Client: What surface of the target does this nanobody cover?

Consultant: A patch of helix and neighbouring strands on a bacterial protein of the nuclear transport factor 2 family. The structures and binding effects here are model predictions, so experiments might show something different.

Client: The target sequence is MPQHNPREASQQLLDWNRRHLTAHGPLDEAAIAEVFASQFTVKANGRLHPANHRNYLEFLENFRRDIRQIDYDIHETVAEGDNAVLAITAHVTRLNADVDRFEAMLMLSFDQEGLVTLWHEVYVRS

The starting nanobody is QVQLQESGGGLVQAGGSLRLSCAASGSLDEFDIVGWYRQAPGKQREFVAISRGGSTNYAGSVKGRFTISRDNAKNTVYLQMNSLEPEDTAVYYCNVMTISDNYWGQGTQVTVSA

Computed backbone of the complex, before any changes:
Amino acid sequence: MPQHNPREASQQLLDWNRRHLTAHGPLDEAAIAEVFASQFTVKANGRLHPANHRNYLEFLENFRRDIRQIDYDIHETVAEGDNAVLAITAHVTRLNADVDRFEAMLMLSFDQEGLVTLWHEVYVRS
Amino acid sequence: QVQLQESGGGLVQAGGSLRLSCAASGSLDEFDIVGWYRQAPGKQREFVAISRGGSTNYAGSVKGRFTISRDNAKNTVYLQMNSLEPEDTAVYYCNVMTISDNYWGQGTQVTVSA
């Protein structure tokens, strides 16, 4: 499948999250550049954050500190143009073995090279 | 711009306790992560504790002794430090962040005597 297919790019992004958003996973700006455009936007529960590889790295280093593992169940994917919307359940296993569960609607937009330009999520802890 | 002001540092004997406060000039609800870091003389700044979304995480060296908490009505984050050891001696910094914003306080000195 082409790299710029929004469905495949979305699965590659979730795979990227599984590899890099754990406390002991490798993470640097080069890893972020594999899947994110040099400038992109994160919208989370109504708040908008302009991002680049550097500020996203700084944020993710703290975000991932207690994450042992992330698992995704993708219930539905709807794609049109350069966009995909995923209905997902995320299970986040912490270093202390607690598991946090999130239900999310995640919209992703991609540029012509298949890199993320928008990460728009609405989620609840469940 | 949010300003952060730490307080509550000082000199304490080993085994003692201190409570650090960090007052923010704006709403703490606008930030995804709040936390405490420290820097001992001659060392790099290191992670102590963070709070996000009702979850907390601690450096291994302080787990069980330190507790991060917040009072949203007062826009203040706290670090309760119990069973202090000389190795906890450092300047302690408050930090708040989102993906796009990252603010630090000026720090407060904690000195733990043997």

Numbering runs sequentially along each chain, with no antibody scheme. Swaps are always in the binder, and each round is compared with the parent, the best design so far.

The first round is R52V, in CDR2. Arg52 hydrogen-bonds to the backbone of target Asn62 and Phe63, packs on Phe63 and pairs with Asp66, but lies near Arg94. How does the variant compare?

Consultant: It is predicted to outperform the parent and is carried forward. Val52 keeps only the Phe63 packing, while binder Met97 gains contact with target Glu58. Relieving repulsion from Arg94 may outweigh the lost polar bonds.

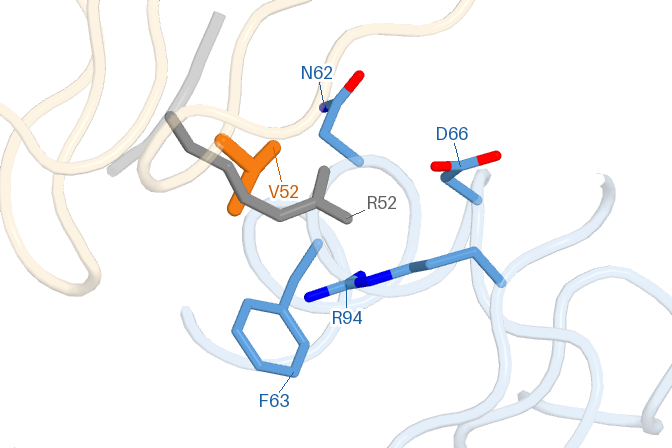
R52V near target Asn62, Phe63, Asp66 and Arg94, with the old side chain gray, the new one orange and target residues blue. Only one of the repeated predictions is pictured each time, with dashes for its possible hydrogen bonds; the discussion ignores those that don't recur across predictions.

Client: Ser55 and Asn57 both hydrogen-bond to target Asp66. Does S55Y/N57S weaken or strengthen predicted binding?

Consultant: It strengthens it in the model, so both swaps stay. Tyr55 lies against target Asp66, Arg94 and Asp100 and hydrogen-bonds to Asp100, while Ser57 only grazes the target. The ring's reach plausibly helps, though neither swap is isolated.

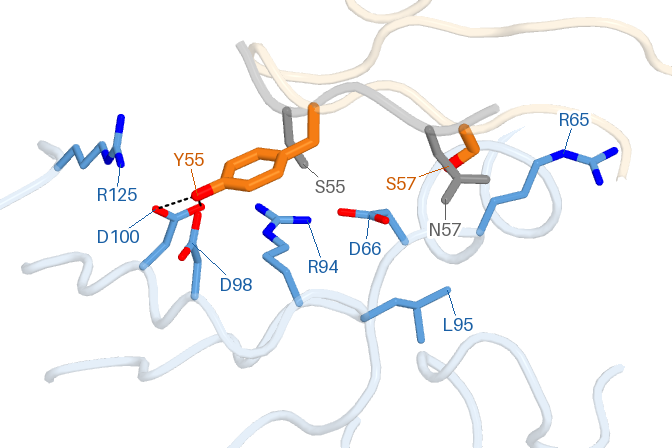
S55Y/N57S beside target Asp66, Arg94 and Asp100.

Client: Glu30 makes a backbone hydrogen bond to target Arg47, Tyr55 bonds to Asp100, and Ile99 in CDR3 sits against Val42, His49, Tyr56 and Phe59. Does E30D/Y55F/I99L make a weaker binder?

Consultant: Yes, a much weaker one by prediction. Asp30 keeps its bond and Leu99 adds target Ala51, but Phe55 has no hydroxyl for Asp100, and binder Ile33 loses target Phe63. The missing hydroxyl or leucine's different branching could be responsible.

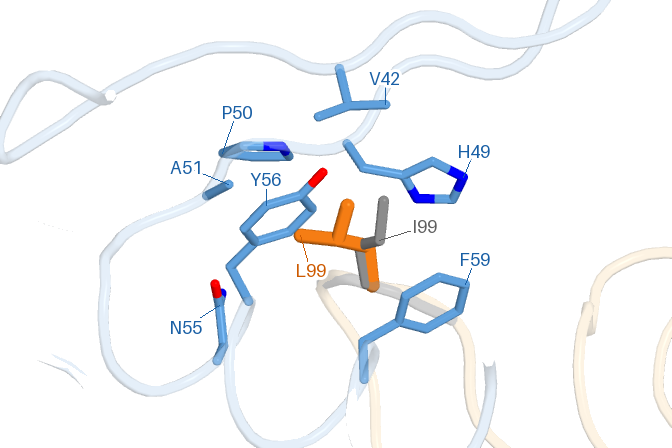
I99L among target Val42, His49, Ala51, Tyr56 and Phe59.

Client: Met97 rests on target Glu58, Phe59 and Asn62, and Ile99 on the patch around Val42. Verdict on M97L/I99P?

Consultant: Detrimental, the model says. Both replacements keep the same partners, but CDR1 contacts rearrange and binder Tyr37 loses its bond to target Asn62. The binder may sit less comfortably overall.

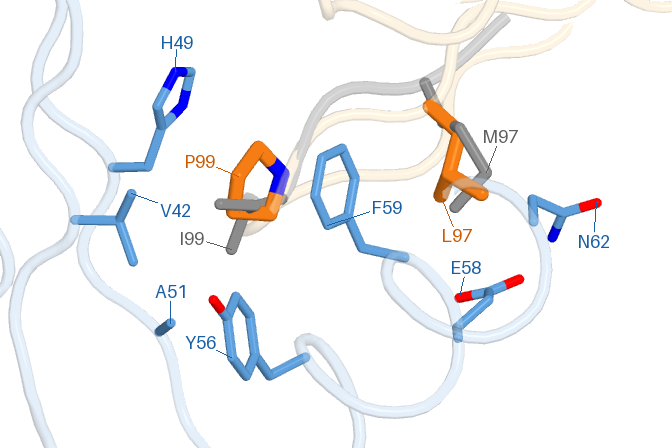
M97L/I99P with target Val42, His49, Glu58, Phe59 and Asn62.

Client: Thr98 packs against target His49, and Asn102 just brushes Glu58. How does T98N/N102S compare?

Consultant: Its predicted affinity falls short of the parent's. Asn98 stays on His49 and Ser102 hydrogen-bonds to Glu58, but binder Met97 leaves target Phe59. An exposed hydrogen bond may not repay lost nonpolar packing.

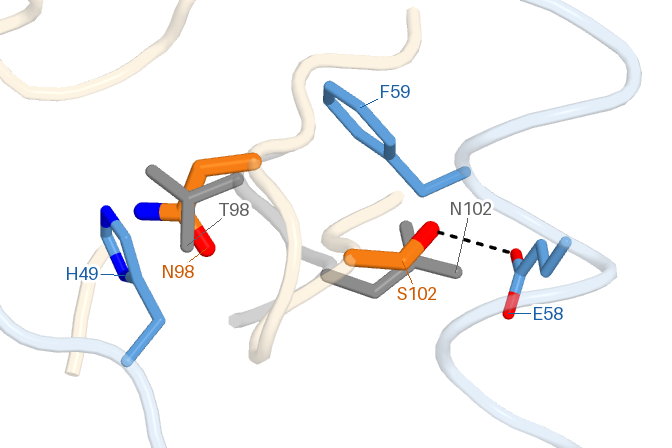
T98N/N102S near target His49, Glu58 and Phe59.

Client: Asp32 in CDR1 forms a salt bridge with target Arg47 and touches Phe59, while Tyr55 bonds to Asp100. Does D32R/Y55F weaken or strengthen predicted binding?

Consultant: It weakens it sharply in the model. Arg32 only skims target Glu121 and Tyr123, and Phe55 loses Asp100. Reversing the charge opposite Arg47 is probably costly, though the hydroxyl disappears too.

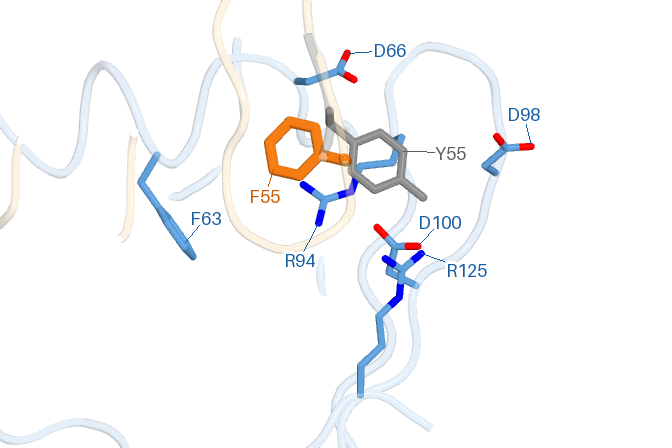
Y55F beside target Asp66, Arg94 and Asp100.

Client: Ile99 contacts target Val42, His49, Tyr56 and Phe59. Does I99P alone make a weaker binder?

Consultant: Yes, it is predicted to be weaker. Pro99 touches the same residues and binder Thr98 gains a bond to His49, but binder Tyr55 loses target Asp100. Proline's constrained backbone may shift how this parent sits.

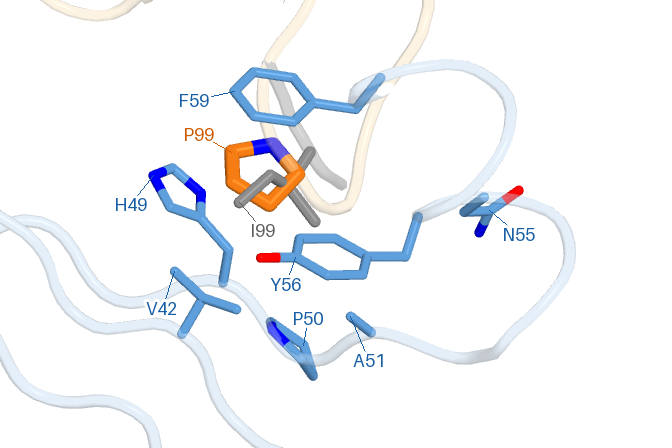
I99P among target Val42, His49, Tyr56 and Phe59.

Client: Glu30 bonds through its backbone to target Arg47, and Gly53 has no steady contact. Verdict on E30D/G53F?

Consultant: About neutral by prediction, so the parent stays. Asp30 keeps the bond, and Phe53 reaches target Phe59 and Phe63. The contacts don't explain why this aromatic packing brings no gain.

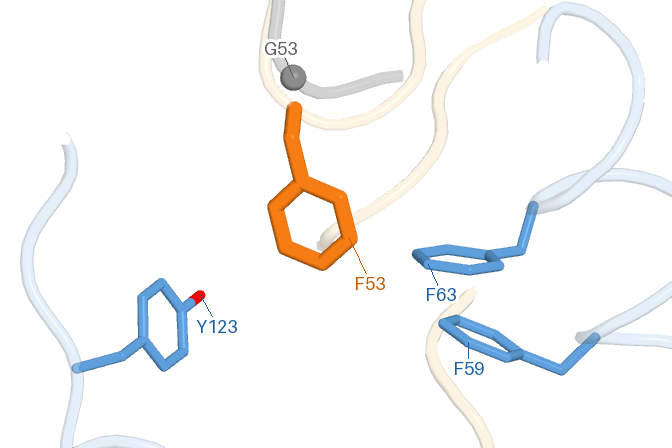
G53F beside target Phe59 and Phe63.

Client: Tyr55 lies on target Asp66, Arg94 and Asp100, and Ile99 on the Val42 patch. How does Y55K/I99M compare?

Consultant: It falls far short in the predictions. Met99 keeps isoleucine's partners. Lys55 pairs with Asp100 but gives up the ring's packing and approaches target Arg125, so a positive charge may suit this mixed surface poorly.

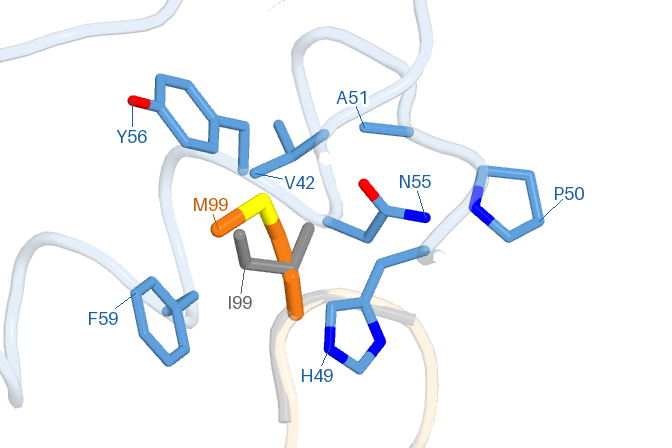
I99M among target Val42, His49, Tyr56 and Phe59.

Client: Asp32 pairs with target Arg47, Tyr55 bonds to Asp100, and Ile99 covers the Val42 patch. Does D32A/Y55L/I99T weaken or strengthen predicted binding?

Consultant: It greatly weakens it in the model, which cannot place this variant reliably. Removing a charge, an aromatic ring and nonpolar bulk together may leave too little to anchor it.

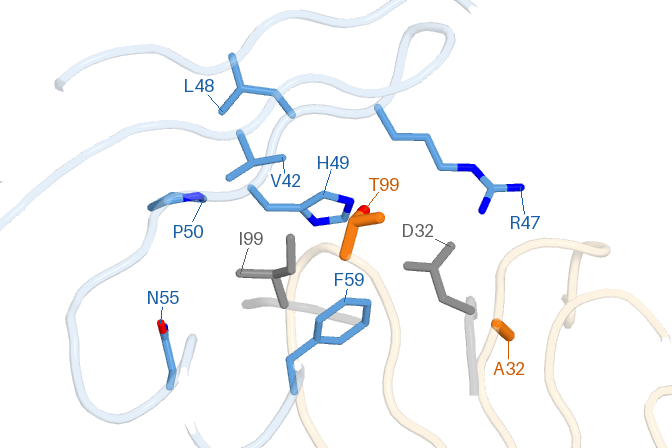
D32A and I99T near target Val42, Arg47, His49 and Phe59, with the variant laid onto the parent's pose.

Client: Ile50 packs against target Asn62 and Arg65, while Ser57 hardly reaches Arg65 and Asp66. Does I50Q/S57W make a weaker binder?

Consultant: No, a stronger one by prediction, and it becomes the parent. Gln50 hydrogen-bonds to Arg65 and the Asn62 backbone, and Trp57 spreads over target Arg65, Asp66, Leu95 and Asn96. Binder Tyr37 also bonds to Arg65, while Tyr55 trades target Asp100 for Asn96 and Asp98. An amide and a broad ring seem to suit this polar edge together.

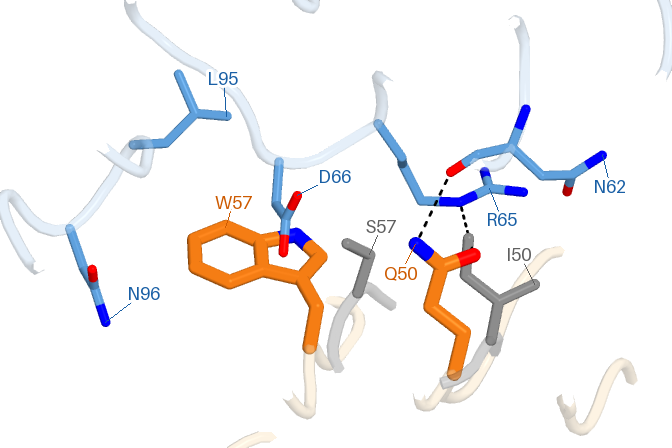
I50Q/S57W with target Asn62, Arg65, Asp66, Leu95 and Asn96.

Client: Tyr55 now bonds to target Asn96 and Asp98, Trp57 spans Arg65, Asp66, Leu95 and Asn96, and Ile99 covers the Val42 patch, including Ala51. Verdict on Y55F/W57I/I99P?

Consultant: Detrimental, as computed. Phe55 moves to target Asp100, Phe102 and Arg125, Ile57 touches only Asp66, and Pro99 misses Ala51. Lost hydrogen bonds and reduced coverage probably both contribute.

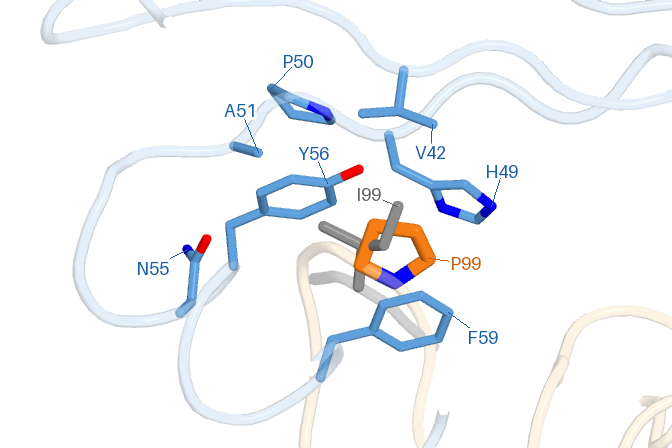
I99P near target Val42, His49, Ala51, Tyr56 and Phe59.

Client: Glu30 has its backbone bond to target Arg47, and Trp57 covers Arg65 and its neighbours. How does E30P/W57D compare?

Consultant: It is predicted to fall well below the parent. Pro30 makes no lasting contact, although binder Asp29 pairs with Arg47. Asp57 forms a salt bridge with Arg65, which probably cannot replace the ring's broad packing.

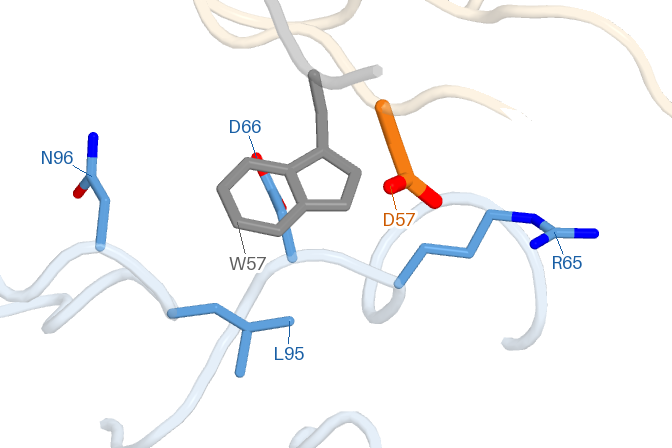
W57D beside target Arg65, Asp66, Leu95 and Asn96.

Client: Thr98 rests on target His49, and Ser100 on Pro50. Does T98N/S100Y weaken or strengthen predicted binding?

Consultant: It weakens it severely in the model, and no dependable pose emerges. Tyrosine may be too bulky beside Pro50, but that is conjecture.

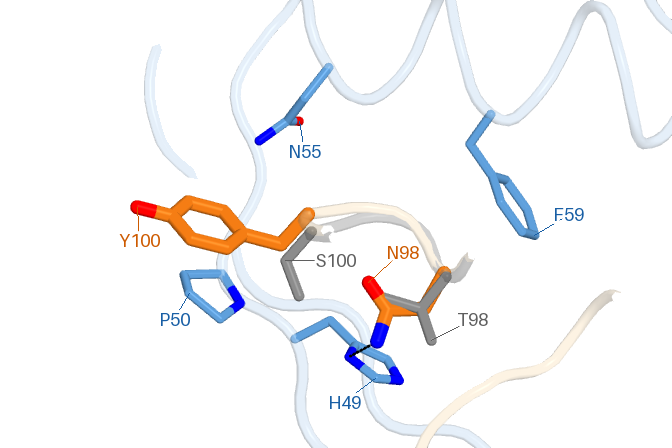
T98N/S100Y near target His49 and Pro50.

Client: Glu30 bonds to target Arg47, Thr98 touches His49, and Ile99 sits on the Val42 patch. Does E30D/T98N/I99P make a weaker binder?

Consultant: No, it is predicted to be stronger, and all three swaps are kept. Asp30 only grazes Arg47 and His49, Asn98 stays on His49, and Pro99 keeps the patch except Ala51. Binder Ser100 gains a hydrogen bond to the target's Pro50 backbone. Since I99P alone hurt an earlier parent, the benefit probably depends on context, perhaps Asn98 and Pro99 shaping the loop together.

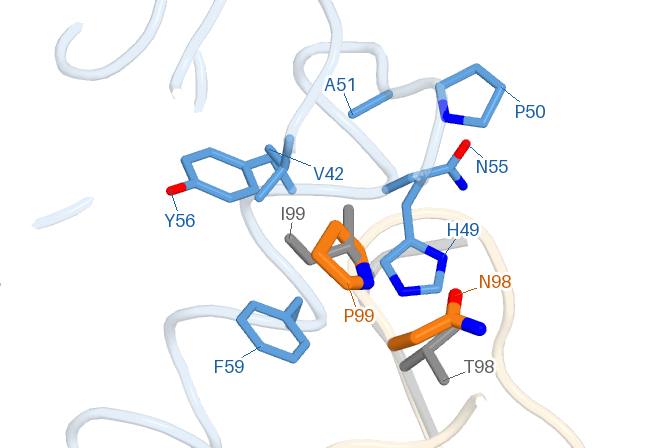
T98N/I99P with target Val42, His49, Pro50, Tyr56 and Phe59.

Client: Asp30 skims target Arg47, Trp57 reaches from Arg65 to Leu95 and Asn96, and Pro99 occupies the Val42 patch. Verdict on D30T/W57N/P99L?

Consultant: Strongly detrimental, by prediction. Thr30 packs on Arg47 and Leu99 adds Ala51, but Asn57 reaches neither Leu95 nor Asn96. The bonds from binder Tyr55 to target Asp98 and from binder Ser100 to target Pro50 vanish, suggesting both loops are disturbed.

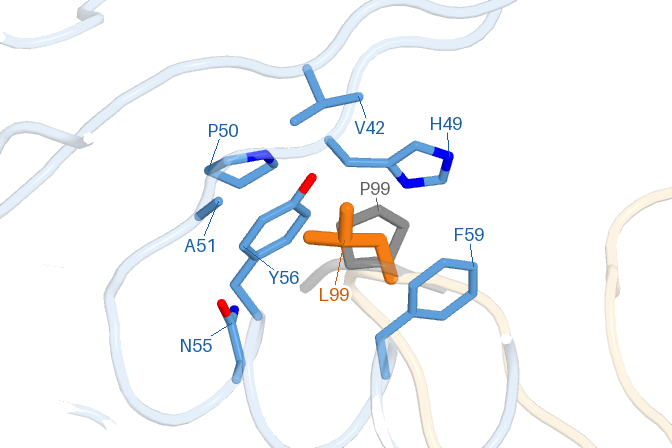
P99L near target Val42, His49, Pro50, Ala51 and Phe59.

Client: Trp57 lies across target Arg65, Asp66, Leu95 and Asn96, and Asn98 against His49. How does W57D/N98T compare?

Consultant: It trails the parent in predicted affinity. Thr98 keeps His49, but Asp57 now sits against the like-charged Asp66, and those same Tyr55 and Ser100 bonds disappear. Losing the ring is a likely cost, whichever neighbour aspartate faces.

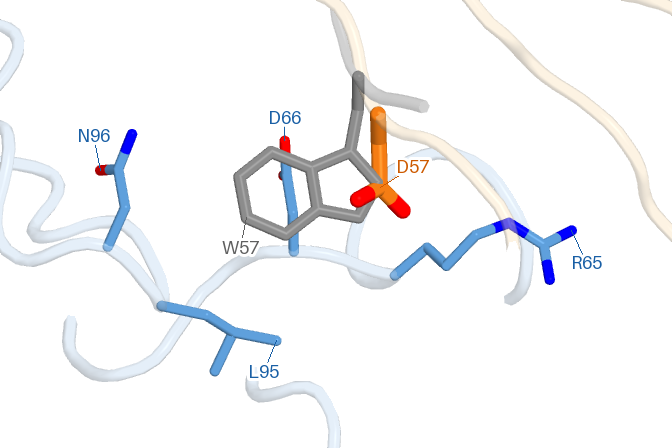
W57D near target Arg65, Asp66, Leu95 and Asn96.

Client: Asn98 packs on target His49. Does N98H alone weaken or strengthen predicted binding?

Consultant: It weakens it greatly in the model. His98 still touches His49, but binder Ser100 loses its Pro50 bond, Asp32 leaves target Phe59, and Trp57 leaves target Asn96. The larger side chain may nudge the whole binder out of position.

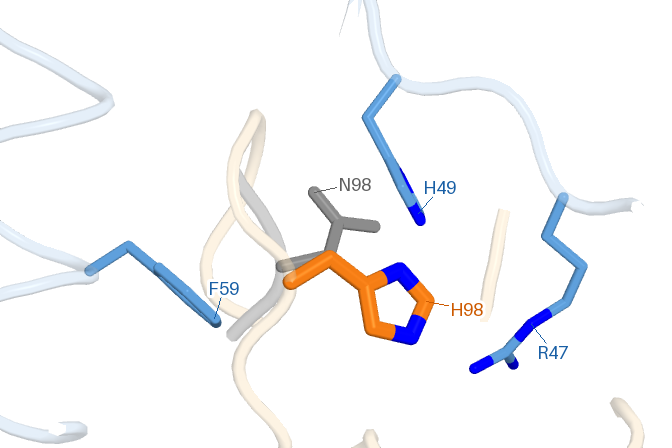
N98H beside target Arg47, His49 and Phe59.

Client: Which design is best overall?

Consultant: The one carrying E30D/I50Q/R52V/S55Y/N57W/T98N/I99P relative to the start. It is predicted to bind far better than the starting nanobody, with a confidently modelled interface.

Its sequence is QVQLQESGGGLVQAGGSLRLSCAASGSLDDFDIVGWYRQAPGKQREFVAQSVGGYTWYAGSVKGRFTISRDNAKNTVYLQMNSLEPEDTAVYYCNVMNPSDNYWGQGTQVTVSA

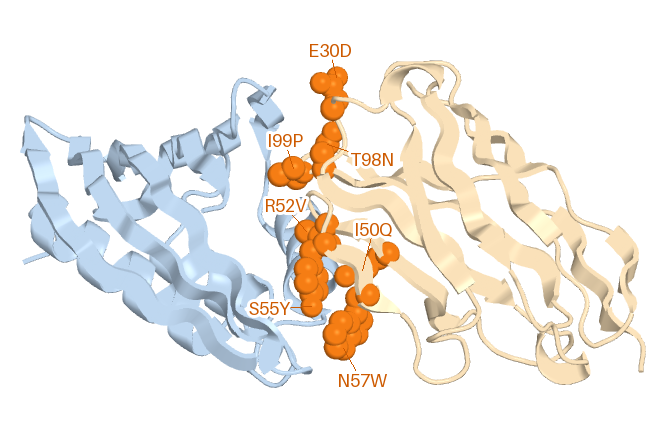
The final complex, with the target pale blue, the binder pale orange and side chains that differ from the start as orange spheres.

Client: What does this target want from a binder?

Consultant: The predictions favor nonpolar contact on target Phe59 and Phe63, supplied by binder Ile33, Val52 and Met97, with acidic Asp32 facing target Arg47. Around target Asn62 and Arg65, they favor hydrogen-bonding side chains, binder Tyr37 and Gln50, with Phe47 packing on Arg65. Toward target Asp66 and Arg94 through Asp98, they favor large aromatics, binder Tyr55 with its hydroxyl and Trp57. Near target Val42, His49 and Pro50, they favor a compact CDR3 tip, with Asn98 and Pro99 together and a small Ser100.

They argue against arginine at binder position 52 and histidine at 98. Designs that lose the acid at 32, replace Tyr55, shrink Trp57 or enlarge Ser100 also fare worse in the model, though those swaps always come with others, so their separate costs remain uncertain.